# Designing a minibinder for a STAS/SEC14 domain protein

How can a small protein cover a surface that is both greasy and charged? The target, a STAS/SEC14 domain-containing protein from Hymenobacteraceae, offers a helical site where nonpolar side chains lie among acidic and basic ones. A binder has to bury the nonpolar groups without stranding the charges.

Target sequence: MNTSTIIDLGFYKIEVEESSNLVKADWTRSVNKDEMVAGGTKLYEVLRDTKLENAIADARKLTALSSETKEWMASKFYELLSQTNVKKVARVVPNDVFSRIALESVVTRAEALGVTKFEVKSFTSPTIALAWLNS

Starting design, a 64-residue minibinder with three helices: MSEEELREVLDDLYDYAPYKLYKNGDHGPSKDEIKEAMLEILERYADDMTDEEYDALADAIRSL

Here is the predicted structure of the unmutated complex.
């Protein structure tokens, strides 16, 4: 039985690995707000419908995010993910320090607003991120 | 750092700081408390930036 599904929005790829209890998401370039909303909503729908508990989001190409994009991520995206069965979300982030500050400011804002109901950690290595998800 | 890059990083630090303070305290922060939190956050990343980048950011924070 095939347990892998690939959804490709052109800027965001989502792969479902049911046998691994895992959804893999890959931002394949930086995106504007409308694209972030579309991709984030699709990831929510996949996690909602599959009920899988682990996600890895490769954000290494997310640079130069606008303030309105970061605000939507902090105030809505993590809330949507908290409505699914997801328990752990690993983010693979750019090595660039300023991009890391930007992405971490989003998570800190979401946690302060009380909207995240899962563990989220950031990594620079997808291999280490996957190991964390399996721990 | 370009002027635009500097402003963007300062905005991220500024947005980060009040949520750190509210998470740890009962009161809305003063301007000085926000600046101190921004400097504390900047220090967490200091080893990952150049001295020139750090100095530019620290000077800009102190000038707010």
């Amino acid at each position: 039985m095939n347990t892998s599904t690939i959804i490709d929005l052109g800027f965001y790829k989502i792969e479902v690995e049911e046998s691994s209890n895992l959804v893999k998401a890959d931002w394949t370039r930086s995106v504007n707000k409308d694209e972030m909303v579309a991709g984030g909503t699709k990831l929510y729908e996949v996690l909602r419908d599959t009920k899988l508990e682990n996600a890895i989001a490769d954000a290494r190409k997310l640079t130069a995010l606008s303030s309105e994009t970061k605000e939507w991520m902090a105030s809505k995206f993590y809330e949507l993910l908290s409505q699914t069965n997801v328990k752990k979300v690993a983010r693979v982030v750019p090595n660039d320090v300023f991009s890391r500050i930007a992405l971490e400011s989003v998570v800190t804002r979401a946690e302060a607003l009380g909207v995240t109901k899962f563990e989220v950690k950031s990594f620079t290595s997808p291999t280490i991120a996957l190991a964390w998800l399996n721990s | 750092m370009s002027e635009e890059e500097l402003r963007e990083v300062l905005d991220d630090l500024y947005d980060y700081a009040p949520y750190k303070l509210y998470k740890n305290g009962d009161h809305g922060p003063s301007k000085d408390e926000i600046k101190e939190a921004m400097l504390e956050i900047l220090e967490r990343y200091a080893d990952d930036m150049t001295d020139e980048e750090y100095d530019a950011l620290a000077d800009a924070i102190r000038s707010l």

All structures and binding effects here are computed, not measured. Residues belong to the binder unless marked as the target's. Each mutant is made from and compared with the current lead, initially the starting design.

## Helix 1 and the residues around target Val97

Problem: What do Val9→Leu and Tyr19→Met, both in helix 1, do together?

Solution: The mutant is predicted to bind much worse. Val9 lay against target Phe98, and Tyr19 against target Arg109 and Ala112. The mutant cannot be placed reliably, so neither edit can be singled out.

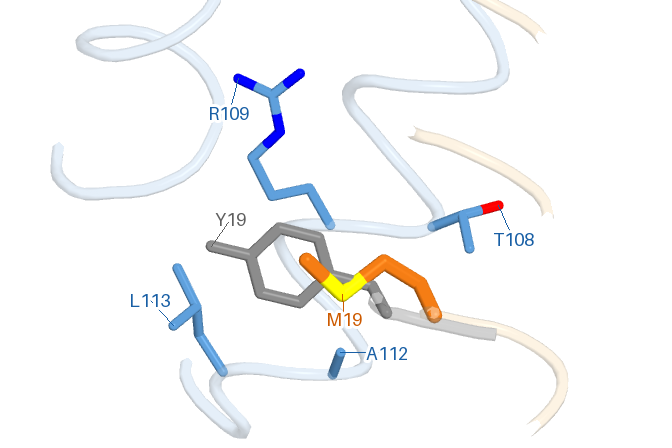
Tyr19→Met near target Arg109 and Ala112, with the old side chain gray, the new one orange and target residues blue. These views use one predicted model apiece and draw its polar contacts as dashes; a bond that most other predictions lack is treated as absent in the text.

Problem: How does Lys23→Leu in helix 1 fare with Tyr45→Trp in helix 2?

Solution: The modelled interaction is about as strong as before, and the lead stays. Unlike lysine, Leu23 reaches target Glu111 and Ala112, and Tyr22 joins it at that alanine. Trp45 keeps tyrosine's contacts with target Val97 and Ile101 and adds Arg100. Extra contacts alone evidently guarantee no gain.

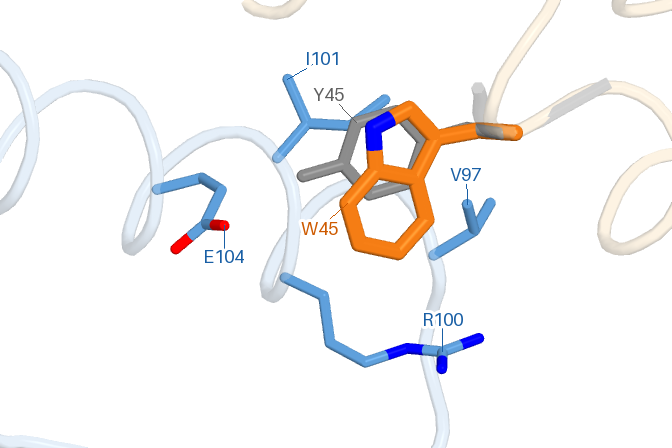
Tyr45→Trp beside target Val97, Arg100 and Ile101.

Problem: What follows from Asp12→Gly in helix 1 with Asp48→Tyr in the loop after helix 2?

Solution: This mutant underperforms badly in silico, with no dependable binding geometry. Asp12 formed a salt bridge with target Lys70, and Asp48 with target Arg100. Losing both charges may explain the result, and glycine may also loosen the helix.

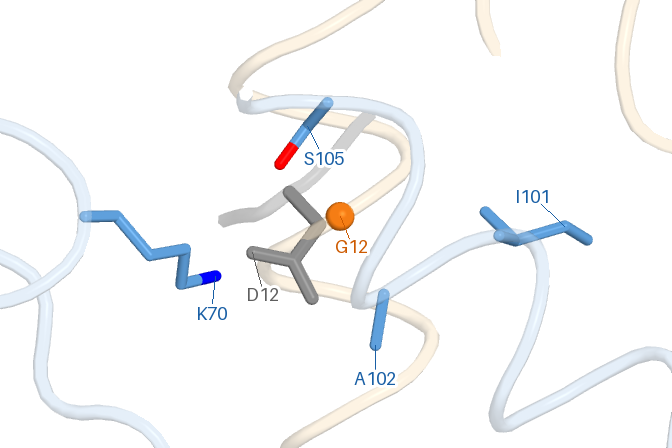
Asp12→Gly near target Lys70 and Ala102.

Problem: What about Asp12→Asn with Tyr19→Arg?

Solution: A weaker binder is expected. Asn12 gains contact with target Ile101 but offers target Lys70 only a hydrogen bond in place of the salt bridge. Arg19 brings a positive charge close to target Arg109. Either electrostatic change could be costly.

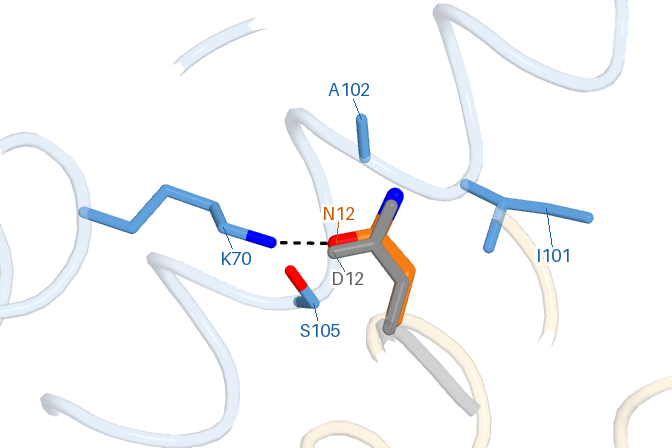
Asp12→Asn near target Lys70, Ile101 and Ala102.

Problem: What happens with Asp48→Trp and, in helix 3, Glu53→Pro?

Solution: The modelled interaction gets far weaker, and the binder's placement becomes uncertain. Asp48 touched target Val97 and paired with target Arg100, while Glu53 rested against target Phe98. Tryptophan cannot supply the charge, and proline may distort the helix.

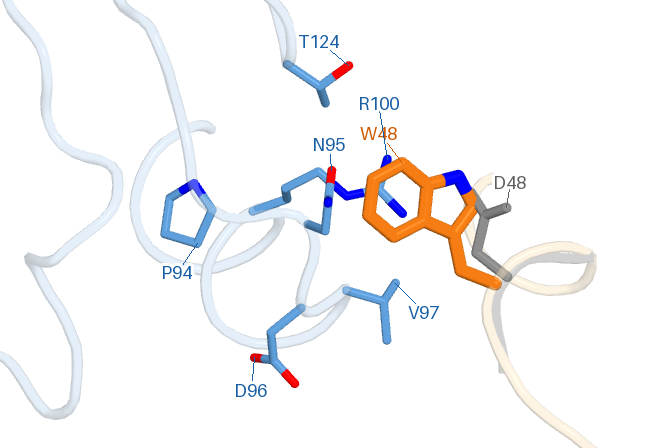
Asp48→Trp near target Val97 and Arg100, with the mutant laid onto the earlier design's pose.

Problem: What does Tyr19→Ile do alone?

Solution: Predicted binding is essentially unchanged, so the lead stays. Isoleucine gives up the ring's contacts with target Arg109 and Ala112, which suggests they contribute little in this design.

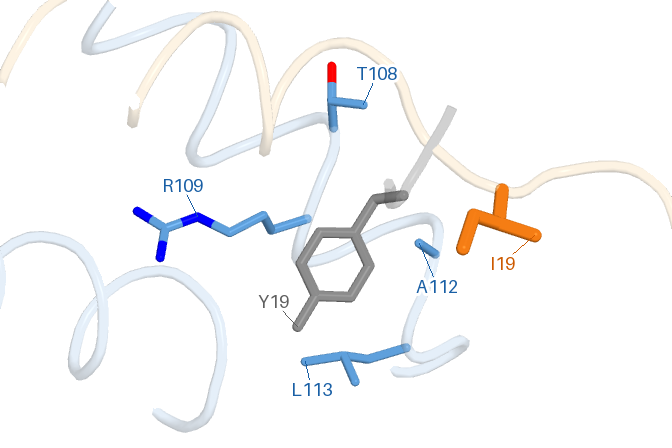
Tyr19→Ile near target Arg109 and Ala112.

Problem: How do Met1→Glu at the N-terminus and Asp12→Glu combine?

Solution: The mutant is predicted to bind worse. Glu12 keeps the bridge to target Lys70, which Asp15 now shares. Glu8 and Glu12 meet target Phe98, while residue 1, Glu53 and Leu57 leave it. Trading nonpolar neighbors for acids probably suits this ring poorly.

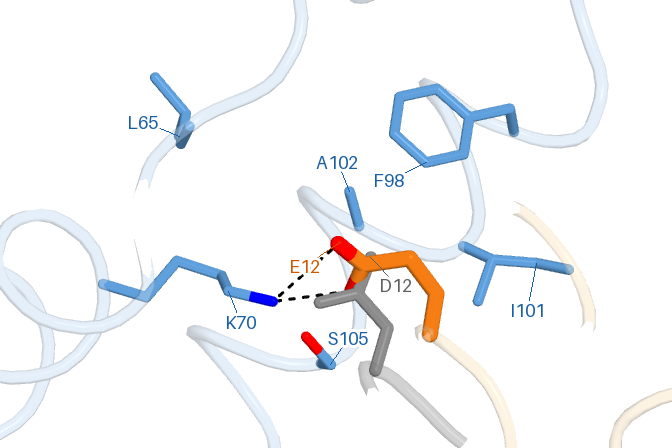
Asp12→Glu near target Lys70, Phe98 and Ala102.

## The face around target Ile101 and Ala112

Problem: What does Lys23→Leu do alongside Tyr45→Phe?

Solution: The pair outperforms in silico and becomes the current lead. Leu23 meets target Glu111 and Ala112, Tyr22 also reaches that alanine, and Phe45 touches target Val97, Arg100 and Ile101. Target Glu104 gains a hydrogen bond from Tyr16 and a salt bridge from Arg44. Only position 45 differs from the earlier Leu23/Trp45 mutant, so the smaller ring seems to fit better.

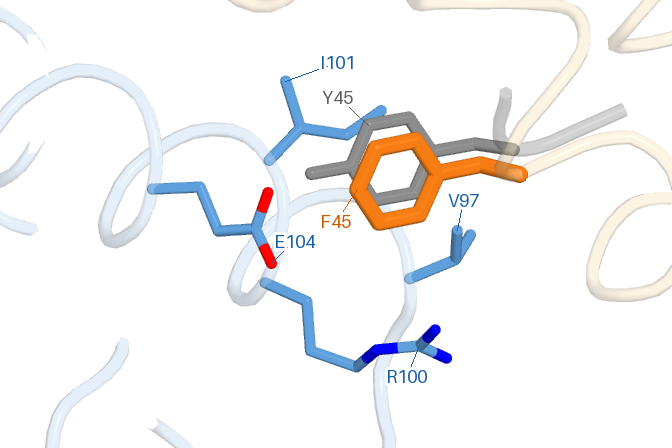
Tyr45→Phe beside target Val97, Arg100, Ile101 and Glu104.

Problem: What does Tyr19→Ile do in this new setting?

Solution: Here the modelled interaction gets weaker. Tyr19 touched target Thr108, Arg109 and Ala112, and isoleucine holds none of them. Tyr22 also loses target Ala112, Leu23 loses target Glu111, and the Tyr16 hydrogen bond goes. An edit's cost apparently depends on its neighbors.

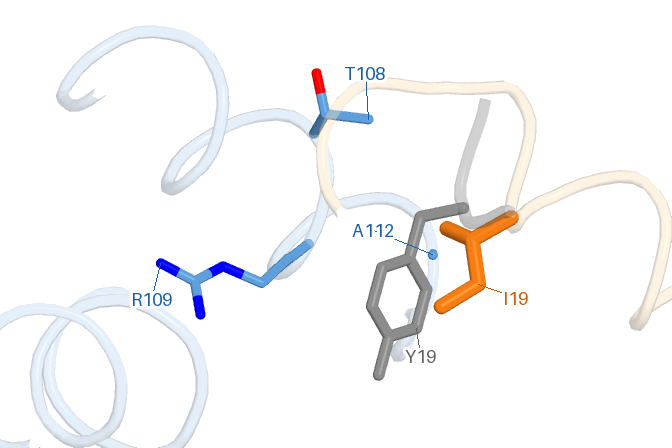
Tyr19→Ile near target Thr108, Arg109 and Ala112.

Problem: How do Tyr16→Leu and Leu23→Glu, both in helix 1, fare?

Solution: The mutant is expected to be a much weaker binder. Leu16 still touches target Glu104, Ser105 and Thr108 but cannot make tyrosine's hydrogen bond. Glu23 leaves the surface, perhaps repelled by target Glu111, and the Tyr22 contact and Arg44 bridge vanish. The two edits' shares are unknown.

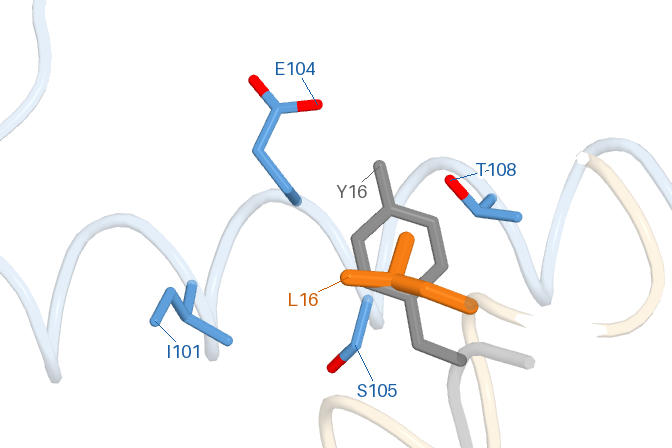
Tyr16→Leu beside target Glu104, Ser105 and Thr108.

Problem: What is the effect of Tyr22→Asn in helix 1?

Solution: It underperforms in silico. The short, polar asparagine misses target Ala112, and Leu23 also loses both its partners. Lys20 now reaches target Thr108, but the Arg44 bridge breaks. The ring may help seat this end of the helix.

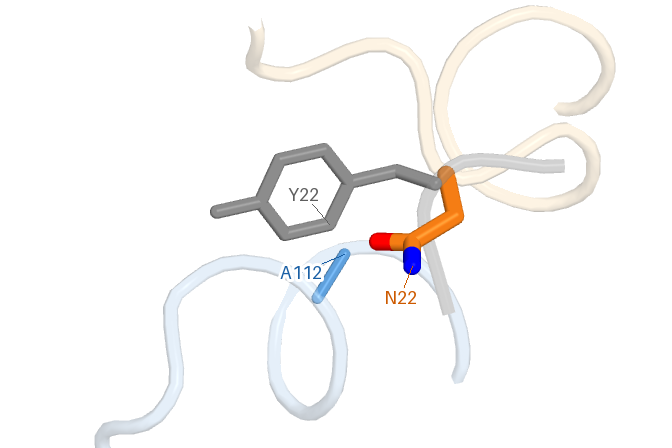
Tyr22→Asn near target Ala112.

Problem: What happens on reverting with Phe45→Tyr?

Solution: Binding is predicted to be worse. Tyrosine keeps target Val97 and Ile101 but loses Arg100, and Tyr16, Tyr19 and Leu23 each lose an interaction. The added hydroxyl probably suits this largely nonpolar spot poorly.

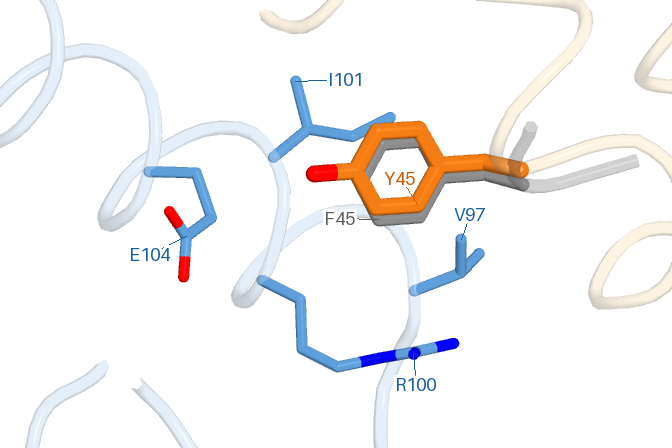
Phe45→Tyr beside target Val97, Arg100 and Ile101.

## Helix 1 around target Thr108

Problem: What does Pro18→Glu do?

Solution: The modelled interaction gets stronger, and the mutant takes over as lead. Contacts do not explain this: neither residue holds the target, and the Tyr16 hydrogen bond and Arg44 bridge to target Glu104 disappear. Removing proline may let the helix form more regularly.

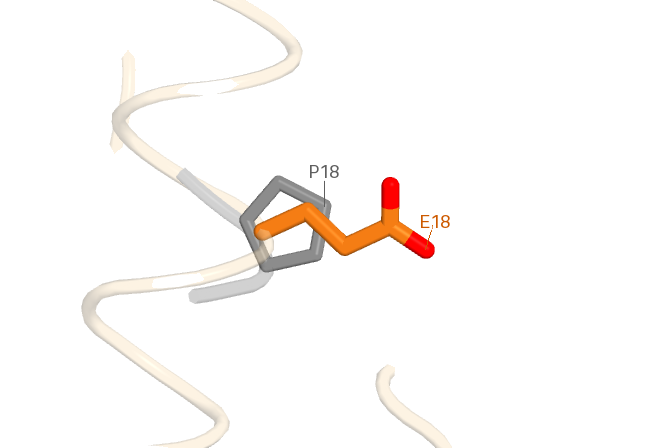
Pro18→Glu, with no target residue close enough to be drawn.

Problem: How does Lys20→Thr fare?

Solution: The mutant is expected to be a stronger binder and is carried forward. Both side chains merely graze target Thr108, so the contacts offer no explanation.

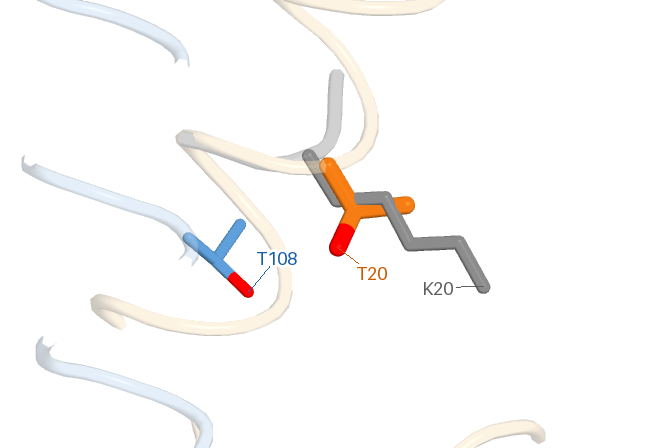
Lys20→Thr near target Thr108.

Problem: What comes of Asp15→Thr with Tyr19→Ser?

Solution: Predicted to bind better, this mutant becomes the current lead. Asp15 only brushed target Arg109, whereas Thr15 rests against both Ser105 and Arg109 of the target. Ser19 keeps just target Thr108. The new packing may offset the lost ring, but neither edit is tested alone.

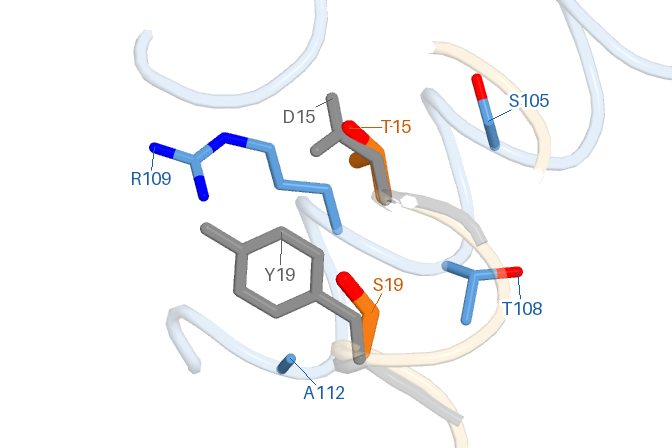
Asp15→Thr and Tyr19→Ser near target Ser105, Thr108, Arg109 and Ala112.

## The N-terminus and outlying positions

Problem: What do Met1→Pro and, in helix 1, Asp11→Ser do?

Solution: The mutant performs about equally in silico and is not kept. Pro1 only skims target Phe98, but Glu5 now touches the ring, perhaps compensating. Residue 11 stays off the target.

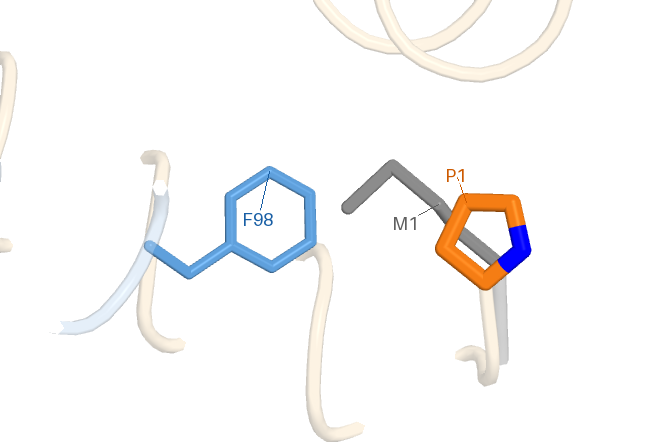
Met1→Pro near target Phe98.

Problem: What is the effect of Ala37→Gln in helix 2?

Solution: Predicted binding holds level, and the lead stays. Neither side chain engages the target.

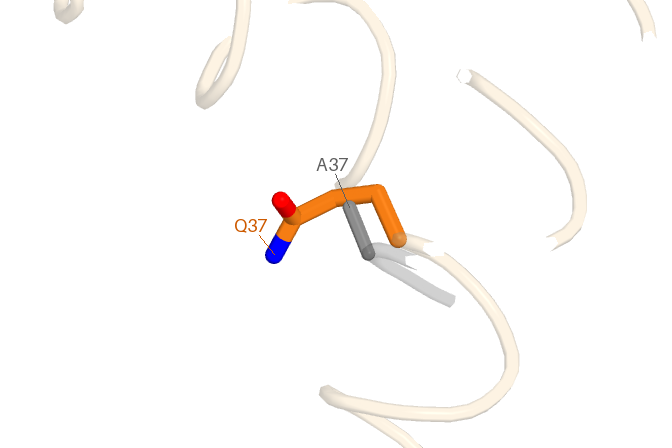
Ala37→Gln, with no target residue near enough to show.

Problem: How does Gly28→Asn, in the loop after helix 1, fare?

Solution: The modelled interaction hardly changes, so the edit is dropped. The position makes no lasting target contact with either residue.

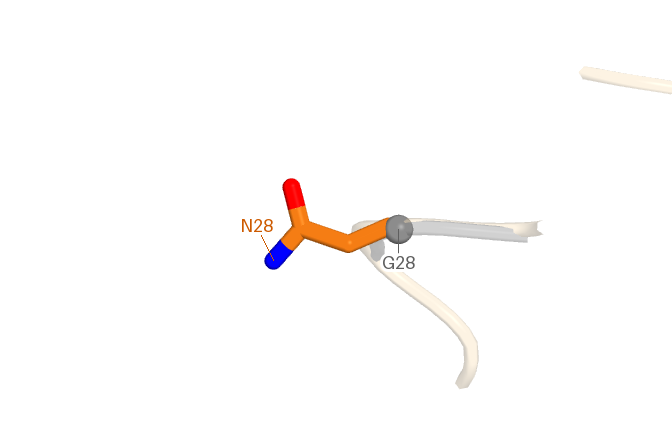
Gly28→Asn, with no target residue in drawing range.

Problem: What does Ala60→Gly do in helix 3?

Solution: A comparable binder is expected, and the lead is retained. Glycine usually destabilizes helices, but no cost is evident at this position away from the interface.

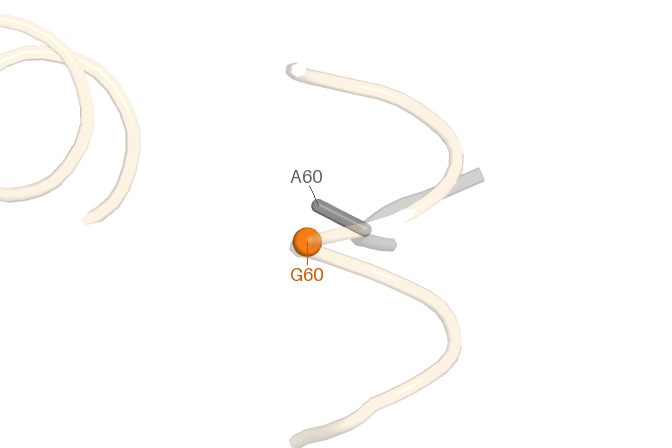
Ala60→Gly, with no nearby target residue to draw.

## What this target wants

The best design carries Asp15→Thr, Pro18→Glu, Tyr19→Ser, Lys20→Thr, Lys23→Leu and Tyr45→Phe. It is predicted to bind far better than the start, with a confidently modelled interface.

Final sequence: MSEEELREVLDDLYTYAESTLYLNGDHGPSKDEIKEAMLEILERFADDMTDEEYDALADAIRSL

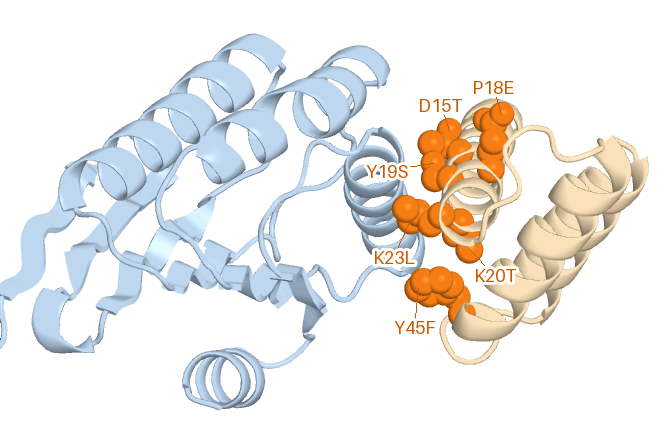
The final complex, with the target pale blue, the binder pale orange and side chains that differ from the start as orange spheres.

The predictions favor nonpolar cover for target Val97, Phe98 and Ile101, supplied by Met1, Val9, Leu13, Phe45, Met49 and Leu57. At position 45, phenylalanine is preferred to tyrosine or tryptophan. Asp12 and Asp48 pair with target Lys70 and Arg100 and appear worth keeping, although they were only changed alongside other residues.

Along the rest of the site, the predictions favor Tyr16 across target Glu104, Ser105 and Thr108, the small polar pair Thr15 and Ser19 beside it, and Tyr22 with Leu23 over target Ala112. Glu18 and Thr20 help despite little or no direct contact.

The predictions argue against proline at 18 and a short polar residue at 22. More tentatively, since the evidence comes from paired edits, they discourage crowding target Phe98 with acids, replacing Asp48 with a bulky ring, and placing like charges beside target Arg109 or Glu111.